# Mutating an antibody Fv against ribosomal protein bL9

Our target was large ribosomal subunit protein bL9 (rplI) from Lachnospira eligens: MDVILLEDVKTLGKKGQIVKINDGYARNYVLPKKLGIEATAKNLNDLKLARKREEKEAAEELAAAKELAAKIKECTVTVSMKTGEGGRTFGTVSTKEVAEEAKKQLGLDIDKKKMKLDVPIKALGNYIIQIKLHKDVTAELTVKVVEK

We started from this Fv, with VH and VL each numbered sequentially: VH: EVQLVESGGGLVQPGRSLRLSCTASGFTFSDHYMDWVRQAPGKGLEWVAEIRDKAKSYTTYYAESVKGRFTISRDDSKSIVYLQMNSLRTEDTALYYCARGSSTSKYRYFDYWGKGTTVTVSS VL: DIQMTQSPSSVSASVGDRVTITCRASQSISSYLNWYQQKPGKAPKLLIYSASDLQSGVPSRFSGSGSGTDFTLTISSLQPEDFASYFCQQDSERPYTFGGGTKVEME

Predicted complex (target, then binder):
């Protein structure tokens, strides 16, 4: 049976290769485990169109992520901290709080799980938070922490 | 049992806004793309918008006729997909279906549909 | 955009008849064609995906064929519950587009 590999299979070949394998091995292992599909004219044509569509969609996702990152780079979100006697700050500003204020102030829906703080925000000042928008795109959001 | 229940339709004047909701149950909502498809009175079906899952960063796609006016969104914690419809026009008058999309990138068929919610845009 | 031309727009048939509905795409869509059934006041129901693959729970009297630009839905022996409208839909590329529909009605 001729089979198109859907992923790298060390004993058979690389993703996208057509390999000739035993019919029993194909039917009992390779096809059920989704490691490959039968190399029919229908499956070859369908796979070719699916790949073209996936490439176009990936390019669109990357372009959209880059555009959003450029927009976020121009933004500042303001967050307040409580201060005690002598102007001391207590606690930290969380990514949850930043995400909430970004939505309130800027209309940005940012997944807090995609936010990364290099250091905890424990004092007043300006901070940059990294936001992973895409595998290849990271945005930088300026956070201004002020006295409440 | 897979269920999709749309709500939020109604009669509105041109230029106004509506927000449609679709509550999903009976499947792992977060693994599926979700779509809106509409059917104007006496006309065929028209795809409106798609929102992908978390693995695809909730990427959205729109028909050209609604781009810039409509926004699709989802809340995976509530299993709800939304369609915010702004600057409504009379040609947006239709029955709006929520449809479950594929859980894979290969296919884009719609295997389950809600009963729809009616949007009428007239003066 | 890929235009889907569906014919006929309606067909009158009797129980037991063989019904054939055609769908033509304005460009090749390989096998990325789906068929839906819609009864009045009801949601569409997926019958066939990938041109010829029968959706789970759909009776075997429904079959699909074709590739490229020309596609056919066949009902081998029409049953009383099959009087409905039928739509093709391409999912090769966005925007996903539908045929105009075929109403199958009692003769």
């Amino acid at each position: 049976m001729d089979v198109i590999l859907l992923e790298d299979v060390k004993t058979l070949g690389k993703k996208g290769q057509i390999v000739k394998i035993n019919d029993g091995y194909a039917r009992n292992y390779v096809l059920p485990k989704k490691l490959g599909i039968e190399a029919t004219a229908k499956n070859l044509n369908d796979l070719k169109l699916a790949r073209k569509r996936e490439e176009k969609e990936a390019a669109e996702e990357l372009a959209a992520a880059k555009e959003l990152a450029a927009k976020i780079k121009e933004c500042t979100v303001t967050v307040s901290m409580k201060t005690g006697e002598g102007g001391r700050t207590f606690g930290t500003v969380s990514t949850k709080e930043v995400a909430e204020e970004a939505k309130k102030q800027l209309g940005l829906d940012i997944d807090k799980k995609k936010m990364k703080l290099d250091v905890p925000i424990k004092a007043l000042g300006n901070y940059i938070i990294q936001i992973k928008l895409h595998k290849d795109v990271t945005a930088e959001l300026t956070v201004k922490v002020v006295e409440k | 049992e897979v269920q999709l229940v749309e709500s939020g339709g109604g009669l509105v004047q041109p230029g106004r806004s509506l927000r449609l909701s679709c509550t999903a149950s009976g499947f792992t909502f977060s693994d599926h793309y979700m779509d809106w498809v509409r059917q104007a009175p006496g006309k065929g079906l028209e795809w409106v918008a798609e929102i992908r899952d978390k693995a695809k960063s909730y990427t959205t796609y729109y028909a050209e006729s609604v781009k810039g006016r409509f926004t699709i969104s989802r809340d995976d914690s509530k299993s709800i997909v939304y369609l915010q419809m702004n600057s409504l026009r009379t040609e947006d008058t239709a029955l709006y279906y929520c449809a479950r999309g594929s859980s894979t990138s290969k296919y884009r068929y719609f295997d389950y549909w809600g009963k729809g919610t009616t949007v009428t845009v007239s003066s | 955009d890929i235009q889907m031309t569906q014919s006929p727009s309606s067909v009158s048939a009797s129980v037991g008849d063989r019904v054939t509905i055609t769908c033509r795409a304005s460009q090749s869509i390989s096998s990325y064609l789906n068929w839906y059934q819609q009864k009045p006041g009801k949601a569409p129901k997926l019958l066939i995906y990938s041109a010829s693959d029968l959706q789970s729970g759909v009776p075997s009297r429904f079959s699909g064929s074709g590739s490229g630009t020309d596609f056919t839905l066949t009902i081998s022996s029409l049953q009383p519950e099959d009087f409905a409208s039928y739509f093709c839909q391409q999912d090769s590329e966005r925007p996903y587009t539908f045929g105009g529909g075929t109403k199958v009605e009692m003769e």

Nothing here was measured experimentally; structures and binding effects alike were computational predictions.

## The VL loops and CDR-H3

The first mutant was VL S92→Y/R94→K, in CDR-L3. The starting Fv could not be placed reliably on the target, so the old residues had no contacts we could trust. Predicted binding by this mutant far surpassed that of the start, and it became our baseline.

VL Y92 lay against target L49 and R53, hydrogen-bonded to the L49 backbone, and bonded to R53 through its own backbone. VL K94 formed salt bridges with target E57 and E60. An aromatic ring on the helix and a positive charge beside its glutamates plausibly suited this surface, though neither mutation was tested alone.

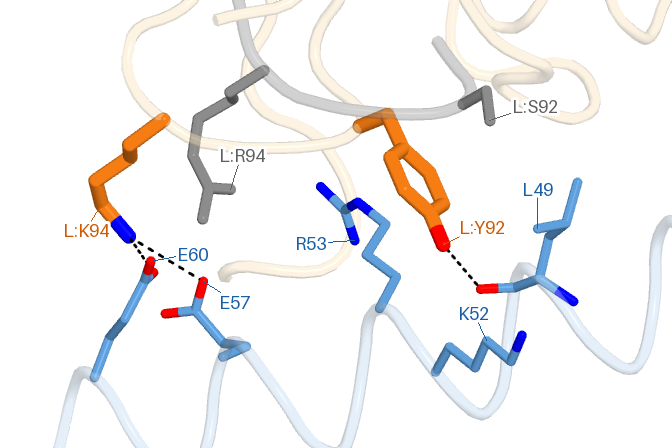
VL S92→Y/R94→K, with old side chains in gray, new ones in orange, and target L49, K52, R53, E57 and E60 in blue. These views use one predicted model apiece and draw its polar contacts as dashes; some don't hold up in repeat predictions, and the text doesn't count them.

Next came VH K106→R with VL S31→W/S50→Y. The lysine's backbone had bonded to target R53, and neither serine had a lasting contact. Think of this set as neutral for predicted binding; we left it behind. VL W31, in CDR-L1, reached target I37, D46 and L47, while VL Y50 found no steady partner. VH R106 kept the backbone bond, which presumably did not require lysine.

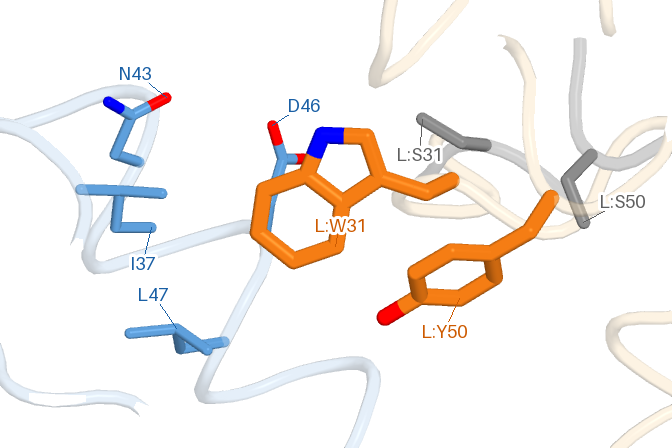
VL S31→W/S50→Y with target I37, N43, D46 and L47.

In VL S31→W/D53→E/D91→Y, only the aspartate at 91 had held the target, through a backbone bond to R53. The mutations left modelled binding essentially unchanged, and the baseline stood. That bond survived, VL E53 stayed unengaged, and VL W31 covered target D46, L47 and A50. Several VH contacts disappeared, perhaps offsetting the gain.

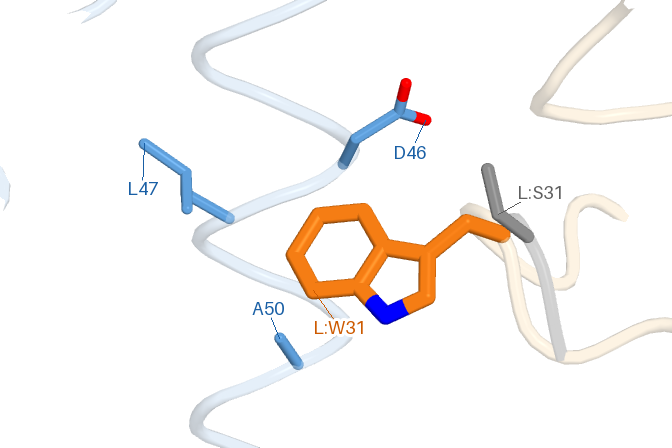
VL S31→W with target D46, L47 and A50.

VH R108→W replaced a CDR-H3 arginine that only grazed target R53. This mutant was computed to be no different from the baseline in binding, and was set aside. The tryptophan rested on target R53 and E57, but VH S105 lost its hold on those same residues, suggesting that one contact had simply replaced another.

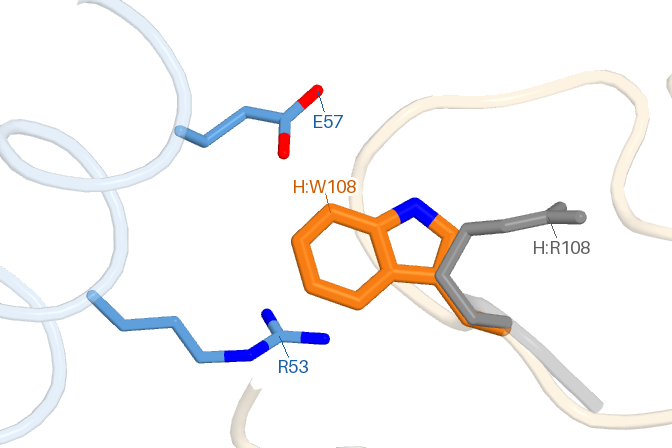
VH R108→W with target R53 and E57.

Then VL S31→W was tried alone, replacing the serine that had no steady partner. According to the prediction, it bound no differently from the baseline, which stayed. The ring again covered target D46, L47 and A50, while VH Y58 lost target I110. So a new, plausible-looking contact did not have to mean better predicted binding.

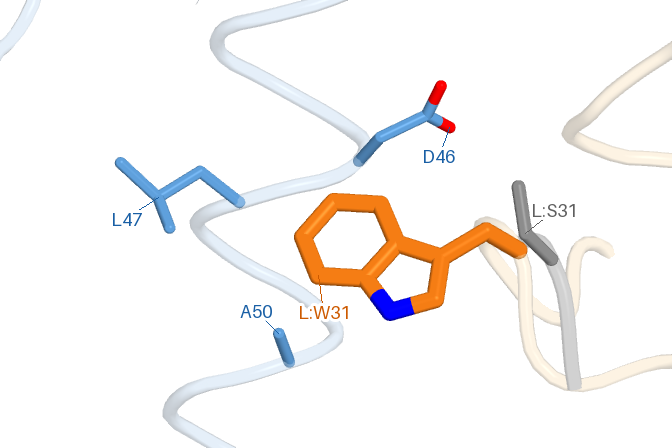
VL S31→W beside target D46, L47 and A50.

## CDR-H2 and the VL loops

VH D53→N with VL D53→E changed two aspartates, neither in regular contact with the target. The computed call was no difference, and neither was kept. The new side chains were equally unengaged, which probably explained the result, although hydrogen bonds appeared elsewhere.

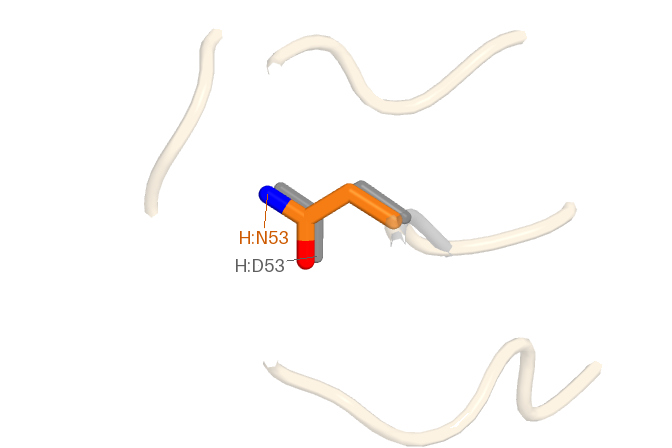
VH D53→N, with no target residue near enough to draw.

VH S57→W came with VL D91→Y. The CDR-H2 serine had touched target L133 and hydrogen-bonded to its backbone; the aspartate had made its backbone bond to target R53. Predicted binding surpassed that of the baseline, and both mutations were carried forward.

VH W57 kept the bond to target L133 and spread across L68, I110, K114, I131 and L133. Nearby, VH K54 and Y58 gained a salt bridge and a hydrogen bond to target D109, though VH Y58 and Y61 lost some packing. VL Y91 merely kept the backbone bond. A large ring on a mostly hydrophobic patch seemed the likelier explanation, but no mutant isolated it.

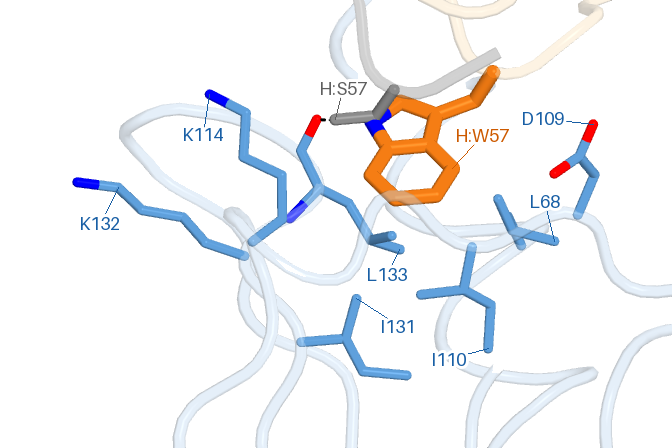
VH S57→W with target L68, D109, I110, K114, I131, K132 and L133.

On this new baseline, VL S31→W again replaced a serine without stable contacts. Think of it as neutral for expected binding; it was not retained. The tryptophan found target D46, L47 and A50, and VL D53 gained a salt bridge to target K34. Perhaps covering a partly charged patch cost about as much in lost hydration as it returned in packing.

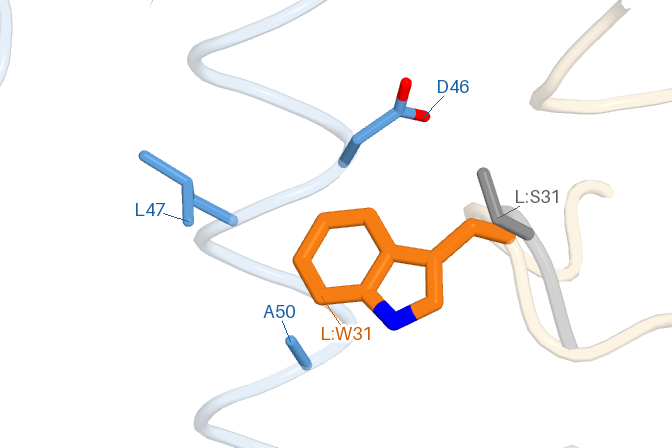
VL S31→W and target D46, L47 and A50.

The next mutant combined VH D53→N with VL S31→W/Y91→D. Of the old residues, only the tyrosine had engaged the target, through its backbone. The combination left predicted binding unchanged, so the baseline held. VL W31 packed as before, while VH K54 lost its salt bridge to target D109. VL D91 still bonded to target R53, suggesting that this position worked mainly through its backbone.

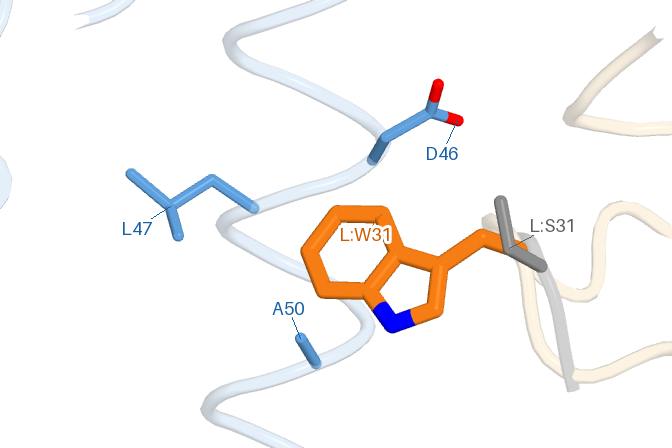
VL S31→W alongside target D46, L47 and A50.

## CDR-H3, CDR-L3 and the surrounding loops

VH S103→P with VL D53→E altered two residues that lacked consistent target contacts. The mutant was predicted to be much the same binder as the baseline, and was dropped. Neither replacement engaged the target. VH K106 came near the like charge of target K15, and VH W57 lost target K114 and I131, shifts that apparently mattered little overall.

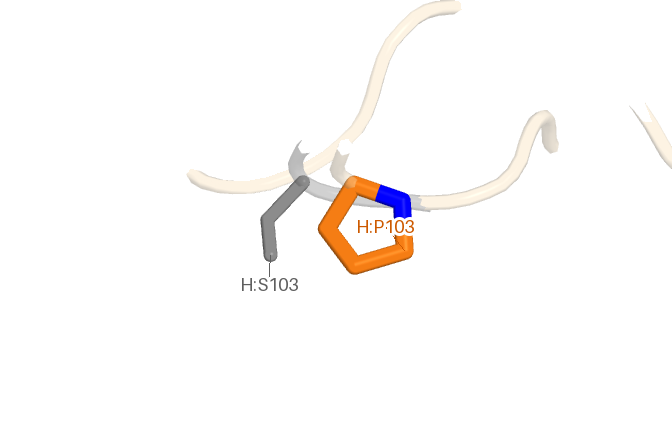
VH S103→P, with no target residue close enough to show.

VL S31→W/Y96→W also replaced residues with no steady hold on the target. According to the prediction, it bound no differently, and the baseline remained. VL W31 took its usual place, and VL W96 only brushed target R53 and E57. Losses elsewhere, including the salt bridge from VH K54 to target D109, may have cancelled any benefit.

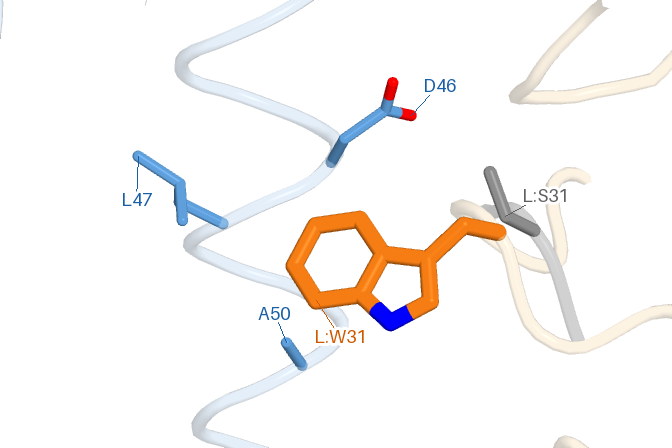
VL S31→W near target D46, L47 and A50.

Then came VH A55→D with VL S31→W/D53→E/Y91→D/Y96→W. Among the old residues, only VL Y91 had a persistent contact, its backbone bond to target R53. The computed call was slightly better, and all five mutations entered the baseline.

VL W31 covered target D46, L47 and A50, and VL D91 preserved the backbone bond. VL E53 grazed target K34, VL W96 grazed target R53 and E57, and VH D55 had no steady partner. VH K106 regained a backbone bond to target R53. Most of this had also appeared in neutral mutants, so the contacts did not explain the small gain, and no single mutation could take the credit.

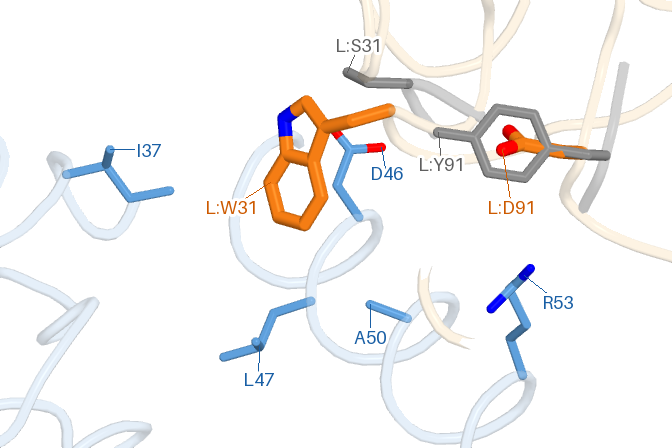
VL S31→W/Y91→D with target I37, D46, L47, A50 and R53.

VH K106→R/R108→K was paired with VL S50→Y. The lysine's backbone had bonded to target R53, the arginine had skimmed that residue, and the serine had been unengaged. Predicted binding resembled that of the baseline, which we kept. All three replacements behaved like their predecessors, as one might expect when charges were preserved. Elsewhere, VH R52 gained a salt bridge to target E61 while VL K94 lost its bridge to target E57, possibly an even trade.

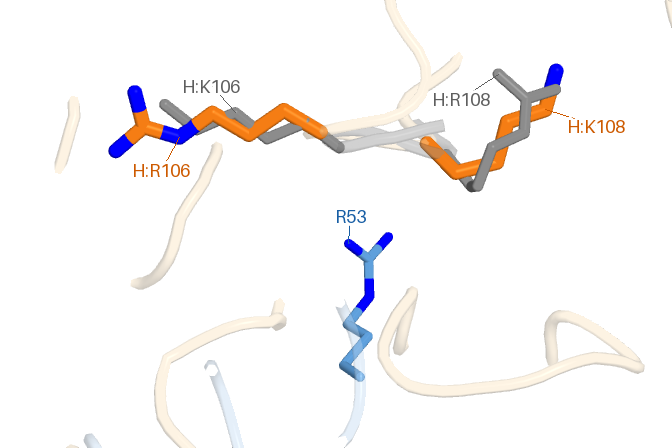
VH K106→R/R108→K with target R53.

VL W31→R/Y92→E exchanged two aromatic residues for charged ones. The tryptophan had covered target D46, L47 and A50, and the tyrosine had packed against and hydrogen-bonded to target L49 and R53. Think of this pair as a downgrade to predicted binding; it was discarded.

VL R31 lost the packing and sat near the positive charge of target K42. VL E92 held on to target R53 but lost both contacts with L49. Charge repulsion and the missing tyrosine ring could each have contributed, and this mutant did not separate them.

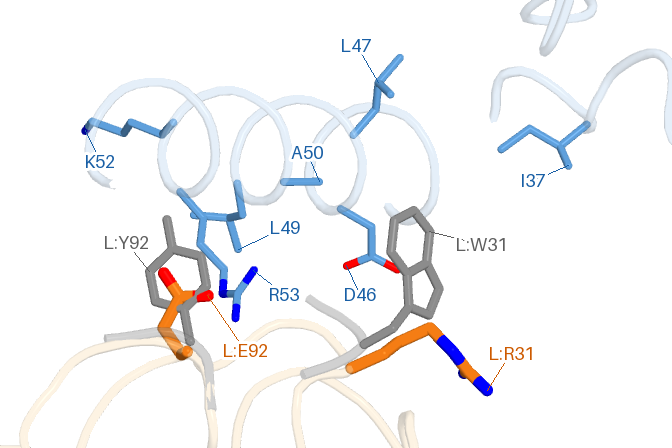
VL W31→R/Y92→E with target I37, D46, L47, L49, A50, K52 and R53.

## The whole interface

The best design overall was the twelfth mutant, carrying VH A55→D/S57→W and VL S31→W/D53→E/S92→Y/R94→K/Y96→W. It had a confidently modelled interface and was predicted to bind far better than the start.

Its sequence was: VH: EVQLVESGGGLVQPGRSLRLSCTASGFTFSDHYMDWVRQAPGKGLEWVAEIRDKDKWYTTYYAESVKGRFTISRDDSKSIVYLQMNSLRTEDTALYYCARGSSTSKYRYFDYWGKGTTVTVSS VL: DIQMTQSPSSVSASVGDRVTITCRASQSISWYLNWYQQKPGKAPKLLIYSASELQSGVPSRFSGSGSGTDFTLTISSLQPEDFASYFCQQDYEKPWTFGGGTKVEME

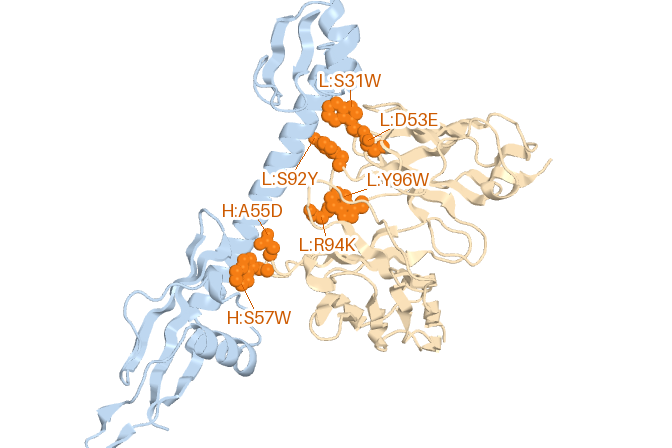
The final complex, with the target in pale blue, the binder in pale orange, and side chains that differ from the start as orange spheres.

So what did this target want? Along its helix, the predictions favored tyrosine at VL 92 against target L49 and R53, together with lysine at VL 94 beside target E57 and E60. That pair brought the largest gain. Around it, VL Y32 lay on target A50 and R53, while VL E93 and VH R52 formed salt bridges with target K56 and E57, respectively.

At the hydrophobic patch of target L68, I110, I131 and L133, the favored designs had tryptophan at VH 57, with the positive VH K54 and hydrogen-bonding VH Y58 engaging target D109. VL 91 and VH 106 held target R53 through their backbones and tolerated the side chains tried. Tryptophan fitted at VL 31, but gave no clear predicted gain alone.

The predictions argued against combining a positive charge at VL 31, near target K42, with glutamate in place of the ring at VL 92. They also offered little reward for changing residues that scarcely reached the target, or for adding bulk that displaced an existing contact.